Designing an antibody Fv against a Limnohabitans polyhydroxyalkanoic acid synthase

The starting design is an antibody Fv that sits on a largely helical face of polyhydroxyalkanoic acid synthase (possibly one domain of it) from an unclassified Limnohabitans. Every structure and binding outcome here is predicted, and none is measured.

Target sequence: MAEILIQRAHTLGMEKARTIAAKWQQEAQDDWGMDCTYVANETNEQGELQDRLNFERAGASGYLEVTATQLTMKLELGFLMASFKDKIEEKITGNLDKLLA

Starting design: VH: DVQLQESGPSLVKPSQTLSLTCSVTGDSITRNGYSWIRKFPGNRLEYMGFVNPRGGAEYNPSLKSRISITRDTSKNQYYLDLNSVTTEDTATYYCANGLFEYWGQGTLVTVSA VL: DIVLTQSPATLSVTPGNSVSLSCRASQSVSFFLHWYQQKSHESPRLLIKYISELNSGIPSRFSGSGSGTDFTLSINSVETEDFGMYFCQQTGKDRATFGGGTKLEIK

Structure prediction before any mutation:
């Protein structure tokens, strides 16, 4: 298994972070064919409001967590997909940075 | 640079097991994953399966009941076993790395009675 | 399963002219679309990775473009060494799959 973990701080607030998560969900479904599950209004270990978008398919699974001040994305890659980790990480990092700009 | 070379028999009888070896130089099969691909007469390419750096294998579902990919890390080699072959398994067999950047020269295996 | 359909099956060209080869995927493959050349009695050679990235050592007359399901390999000013088979490959939606190939031949 190969793992990608990306964390980004932001000042956008929870409503805009949820919009970013929705855009991410649409791309995961359309471009990657992932099954997604969205869990809203959790409380994380720091006591903050957090939403979590889970996504999965054969060979890849992960989540995007959003708070009012942070996005955290984790992706686990298996088998053939793990060979492409560096390119996948490059693309994901660029897409997240564009959404946060 | 990574170099790959296939070896094994060029003729196999129907119902037997096709067994091939890929020898890898310039990289360790414990650091990167590797694949088997075959090309049928008529230029159709088929991905057969993949072995990861820890020795786990994943197979094309069309072959899953018949295929095994294993390795010997001390020799830096990985292997293809394809059971119960028919004439439809006649093809040129290639090994390649997980990014498909480096390919072996290919070995023609004919399945004939 | 992702089916890659290449067209045309055979393309005849005079050296010096430019050509475009088509690859259409049955579903989106994101950026996981790659192009290979295979000459007679040789192994496949990676030309273009990730739609448009030229692989190391490949001449700049080769280029790739497209998105989602429709992809193109272009060869500007074809040279005699370019004749052979060309395959597209996807590695993004499932197991790797290959297109049926386009034969580039001298006119």

Numbering runs sequentially along each chain. Binder residues are marked heavy or light, and all others belong to the target.

Heavy Tyr47, Phe50, Glu58, Leu99 and Phe100 together cover the target's Phe79, Leu80, Ser83 and Phe84. Light Phe31, Phe32, Tyr50 and Thr91 spread over Trp32, Met81, Phe84, Lys87, Ile88 and Lys91. Light Glu53 forms a salt bridge with Lys87, and the backbone of light Gly92 hydrogen-bonds to Arg57. Each variant is built on and compared with the template, the best design so far.

Variant 1. For light Gly92Phe, in CDR-L3, the model expects binding to rise. Glycine offers only its backbone hydrogen bond to Arg57. Phenylalanine keeps that bond and packs against Trp32 and Arg57, whose flat side chains are plausible partners for a ring. This variant becomes the template.

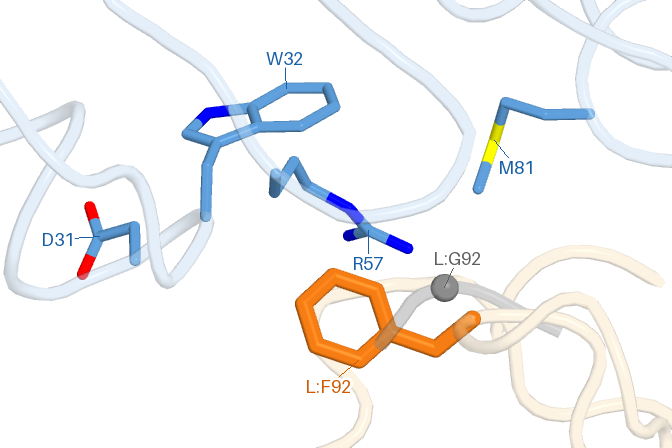
Light Gly92Phe by the target's Asp31, Trp32, Arg57 and Met81, with the old side chain gray, the new one orange and target residues blue. These views use one predicted model apiece and draw its polar contacts as dashes; the text goes by what most predictions agree on, which may be fewer bonds.

Variant 2. With heavy Phe50Tyr and light Tyr50Ala, the predicted grip on the target loosens greatly. In the template, heavy Phe50 (CDR-H2) rests on Phe79 and Leu80, and light Tyr50 (CDR-L2) on Phe84 and Lys87. The variant cannot be placed reliably. An added hydroxyl beside nonpolar residues or the loss of a ring could be responsible.

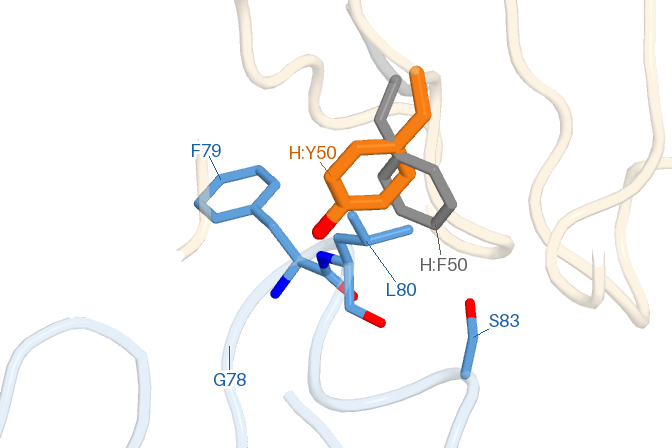
Heavy Phe50Tyr, laid onto the template's pose, with the target's Gly78, Phe79, Leu80 and Ser83.

Variant 3. If the binder acquires heavy Leu99Met and light Phe31Ser, the complex is predicted to be less stable. Heavy Met99 (CDR-H3) keeps leucine's contact with Phe84 and adds Ser83. Light Ser31 (CDR-L1) touches and hydrogen-bonds to Lys91 but gives up Trp32, Lys87 and Ile88, while light Phe32 trades Met81 for Lys87. Lost nonpolar packing may explain the decline, though neither substitution is isolated.

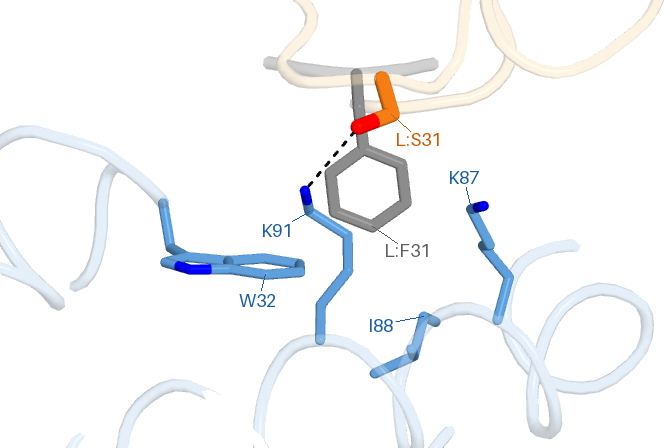
Light Phe31Ser with the target's Trp32, Lys87, Ile88 and Lys91.

Variant 4. The computed verdict on heavy Arg54Ala is that it matters little. This CDR-H2 arginine only grazes Met1, and alanine makes no lasting contact, so there seems to be little to lose.

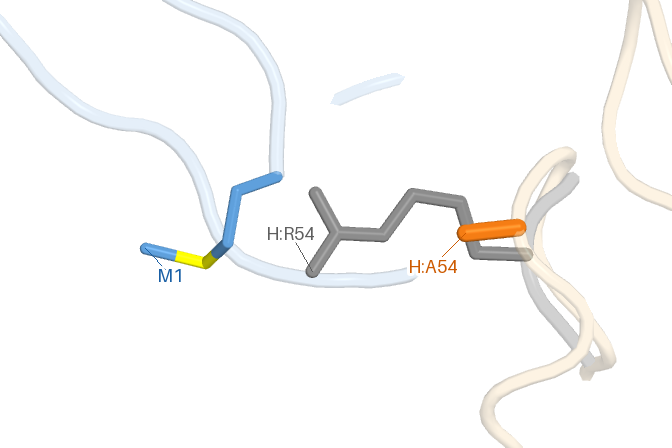
Heavy Arg54Ala with the target's Met1.

Variant 5. With heavy Gly56Met, the modelled complex seems about as tightly bound. Both residues merely brush Phe79 from CDR-H2, so the longer side chain apparently finds nothing more to hold. The template stands.

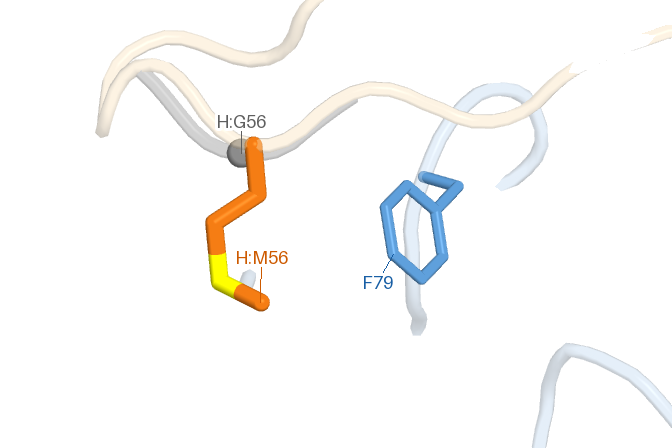
Heavy Gly56Met with the target's Phe79.

Variant 6. The predicted effect of light Phe32Leu and light Phe92Leu on affinity is negligible. Light Leu32 (CDR-L1) keeps Trp32 and Phe84 but loses Met81 and Ile88. Light Leu92 retains the ring's partners and the backbone bond, and light Ser30 now rests on Trp32. The smaller nonpolar pair appears to cover enough, but the template stays.

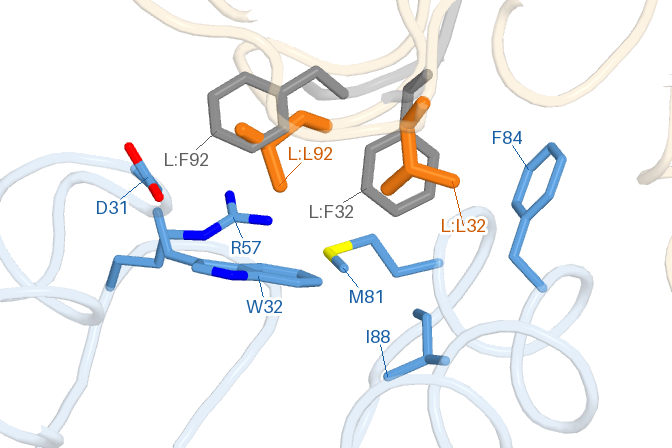
Light Phe92Leu and Phe32Leu with the target's Asp31, Trp32, Arg57, Met81, Phe84 and Ile88.

Variant 7. For light Ser30Asn and light Phe31Tyr, the model expects binding to hold. Where serine hardly reaches Asp31 from CDR-L1, light Asn30 hydrogen-bonds to its backbone and packs on Trp32. Light Tyr31 keeps Lys91 but loses Trp32, Lys87 and Ile88. A gain and a loss may be cancelling, and neither substitution is adopted here.

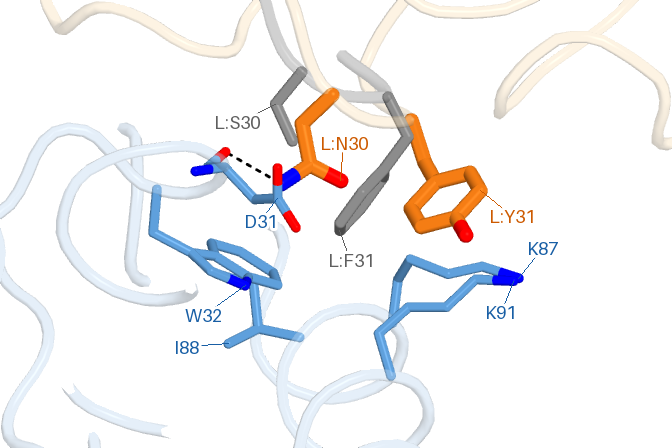
Light Phe31Tyr and Ser30Asn with the target's Asp31, Trp32, Lys87, Ile88 and Lys91.

Variant 8. With light Phe31Tyr and light Tyr50Glu, the predicted grip is far looser. No dependable pose emerges. Since light Tyr31 is tolerated in variant 7, suspicion falls on light Glu50, which might complement Lys87 but puts a charge where a ring covered Phe84.

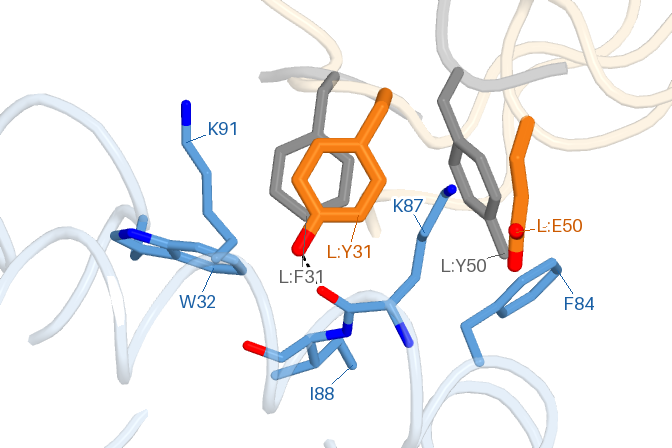
Light Phe31Tyr and Tyr50Glu with the target's Trp32, Phe84, Lys87, Ile88 and Lys91.

Variant 9. Given heavy Ala57Leu, the complex is expected to be less stable. This CDR-H2 position only skims Phe79 with either side chain, so the contacts do not explain the loss.

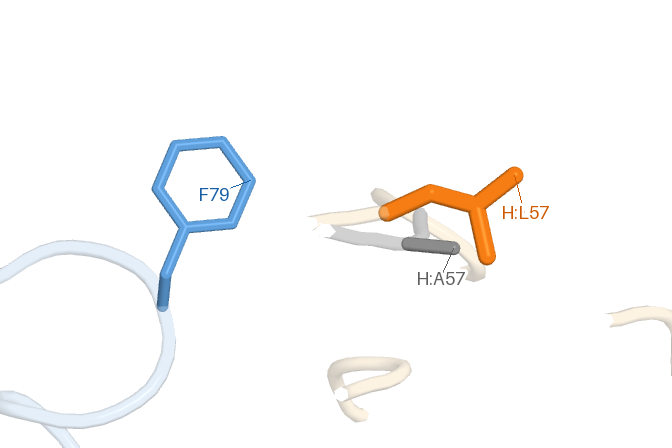
Heavy Ala57Leu with the target's Phe79.

Variant 10. The computed verdict on heavy Gly98Thr with light Phe32Ala is strongly detrimental. The variant's placement is uncertain. Heavy Gly98 (CDR-H3) lies close to Leu80, Ser83 and Phe84, where threonine may not fit. Alanine removes the light-chain ring that spans Trp32, Met81, Phe84 and Ile88. Either change could be to blame.

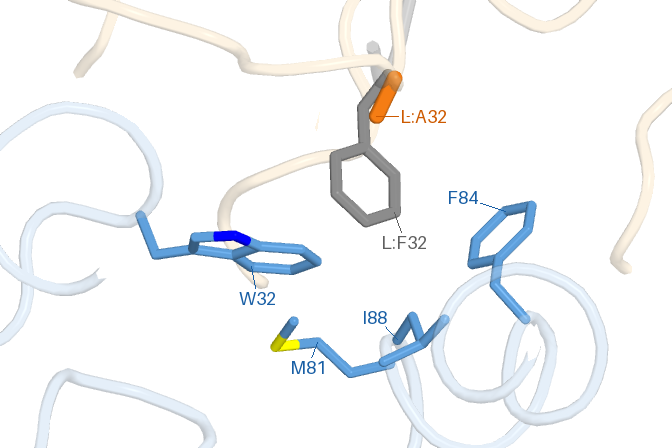
Light Phe32Ala with the target's Trp32, Met81, Phe84 and Ile88.

Variant 11. With light Ser30Asn alone, the modelled complex seems more tightly bound. The longer amide side chain turns a glancing contact with Asp31 into a hydrogen bond to its backbone, the likely source of the gain. This suggests that light Phe31Tyr offsets the benefit in variant 7. Light Asn30 joins the template.

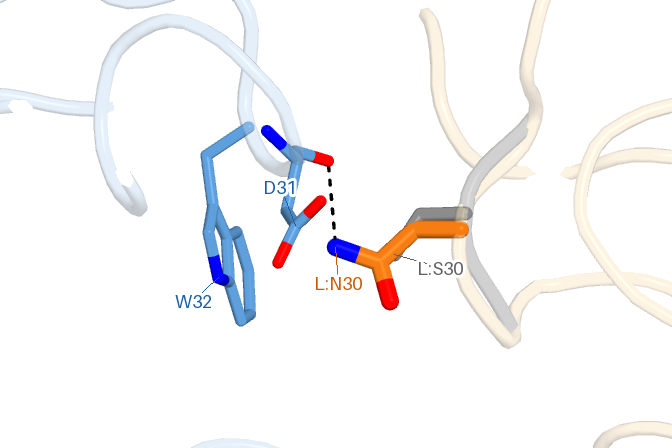
Light Ser30Asn with the target's Asp31 and Trp32.

Variant 12. The expected effect of heavy Ser35Gly on affinity is detrimental. The CDR-H1 serine's faint contact with Leu80 disappears, as does the packing of framework residue heavy Tyr47 on Leu80. Serine may help support the surface that receives this leucine.

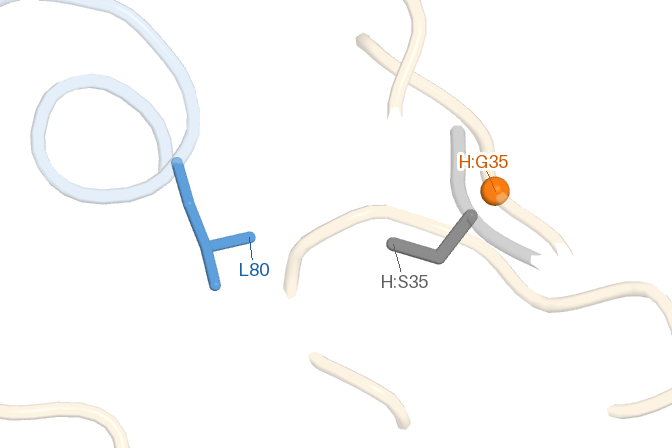
Heavy Ser35Gly with the target's Leu80.

Variant 13. For heavy Phe50Ile and light Lys93Leu, the model expects binding to rise. Heavy Ile50 keeps Phe79 but releases Leu80, and heavy Glu58 gains a hydrogen bond to the Phe79 backbone. In CDR-L3, light Lys93 just reaches Arg57, whereas leucine lightly touches Arg57, Ala58, Leu80 and Met81. Light Phe31 loses Ile88, and light Glu53 no longer lies near the like-charged Glu90. The new bond and reduced charge repulsion may both help, but neither substitution can be credited alone. Both enter the template.

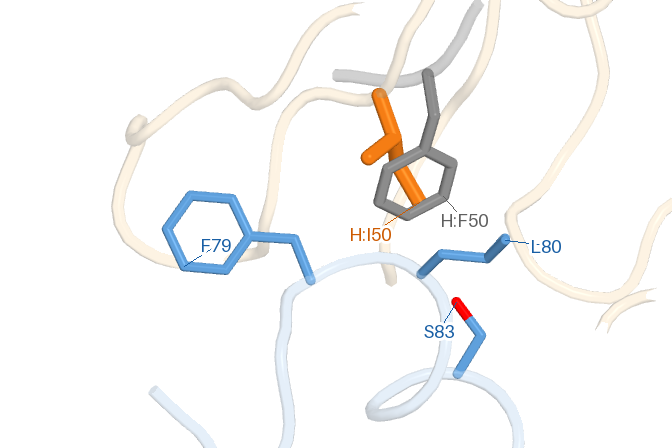
Heavy Phe50Ile with the target's Phe79, Leu80 and Ser83.

Variant 14. With light Tyr50Lys, the predicted grip loosens sharply. Lysine still touches Lys87 but abandons Phe84, and the salt bridge from light Glu53 to Lys87 is lost. Charge repulsion may contribute, but alanine and glutamate here also accompany large losses, so the missing ring is the likeliest common cause.

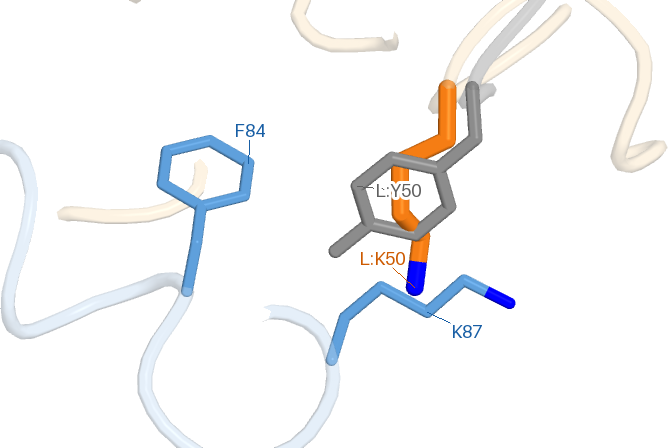
Light Tyr50Lys with the target's Phe84 and Lys87.

Variant 15. If the binder takes on heavy Phe100Lys, the complex is predicted to be less stable. The CDR-H3 ring rests on Leu80, whereas lysine finds no steady partner, and light Asp94 also loses Ala58. Heavy Glu58 gains a hydrogen bond to the Leu80 backbone, light Phe31 regains Ile88, and light His34 reaches Phe84. These additions apparently cannot replace nonpolar cover for Leu80.

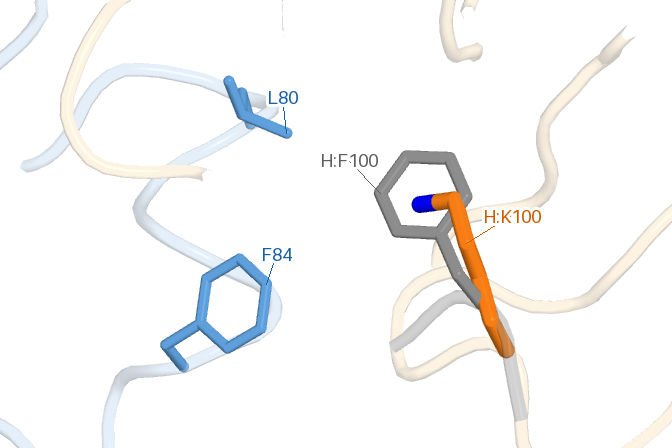
Heavy Phe100Lys with the target's Leu80 and Phe84.

Variant 16. The computed verdict on light Phe92Leu is detrimental. Packing on Trp32 and Arg57 and the backbone bond give way to faint contacts with Asp31, Trp32, Arg57 and Met81, although light Phe31 regains Ile88. Leucine keeps the ring's contacts in variant 6, with light Leu32 and an earlier template, so its fit seems to depend on its neighbors.

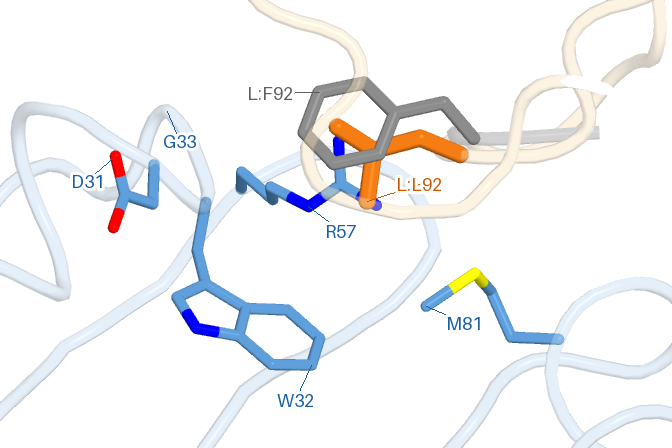
Light Phe92Leu with the target's Asp31, Trp32, Gly33, Arg57 and Met81.

Variant 17. With light Asp94Tyr, the modelled complex seems more loosely bound. Both side chains pack against Ala58 from CDR-L3, leaving the decline unexplained by contacts.

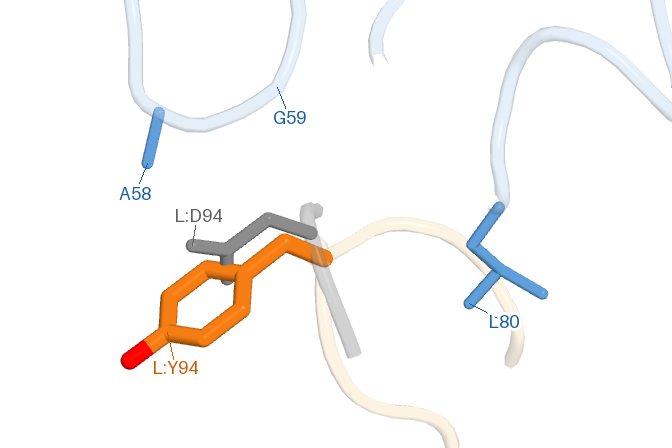
Light Asp94Tyr with the target's Ala58, Gly59 and Leu80.

Variant 18. Little effect on affinity is expected from light Phe31Ile. Isoleucine keeps Lys87 and Lys91 but loses Trp32, and light Phe32 loses Met81. A branched nonpolar group seems adequate against the hydrocarbon stems of these lysines. The template is unchanged.

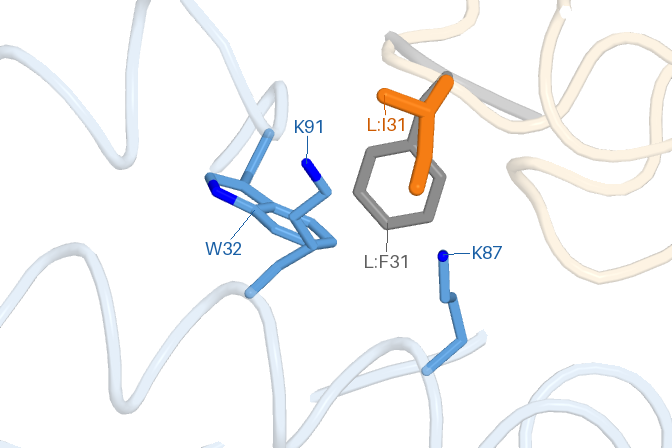
Light Phe31Ile with the target's Trp32, Lys87 and Lys91.

The best design overall is variant 13, carrying heavy Phe50Ile and light Ser30Asn, Gly92Phe and Lys93Leu. Its interface is confidently modelled, and it is predicted to bind far better than the starting design.

Final design: VH: DVQLQESGPSLVKPSQTLSLTCSVTGDSITRNGYSWIRKFPGNRLEYMGIVNPRGGAEYNPSLKSRISITRDTSKNQYYLDLNSVTTEDTATYYCANGLFEYWGQGTLVTVSA VL: DIVLTQSPATLSVTPGNSVSLSCRASQSVNFFLHWYQQKSHESPRLLIKYISELNSGIPSRFSGSGSGTDFTLSINSVETEDFGMYFCQQTFLDRATFGGGTKLEIK

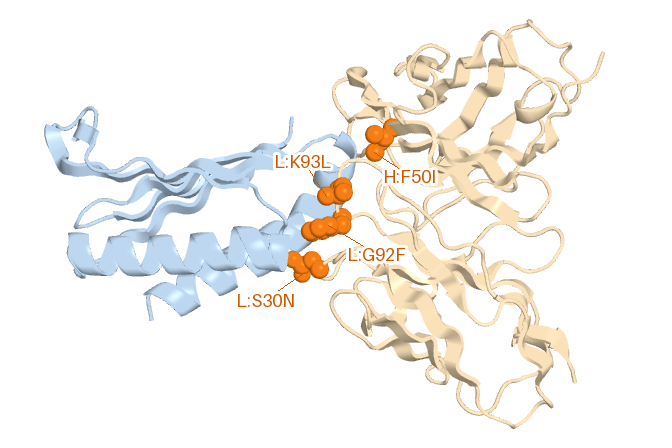
The whole final complex, with the target pale blue, the binder pale orange and side chains that differ from the start as orange spheres.

Against this target, the predictions favor nonpolar cover over Trp32, Phe79, Leu80 and Phe84. They favor rings at light 50 for Phe84 and Lys87, light 92 for Trp32 and Arg57, and heavy 100 for Leu80. Light 32 appears to need a sizeable nonpolar side chain, and light 31 accepts phenylalanine or isoleucine. Heavy Ile50 and light Leu93 are favored as a pair.

The favored polar contacts run from light Asn30 to the Asp31 backbone, light Glu53 to Lys87, and heavy Glu58 to the Phe79 backbone. The final design also has hydrogen bonds from the backbones of light Phe92 to Arg57 and heavy Gly98 to Ser83.

The predictions disfavor replacing the ring at light 50, lysine at heavy 100, glycine at heavy 35, leucine at heavy 57 and tyrosine at light 94. Light Ser31, light Ala32, heavy Tyr50, heavy Thr98 and heavy Met99 appear only in losing pairs, so their individual costs remain uncertain. The substitutions tried at heavy 54 and 56 make little predicted difference.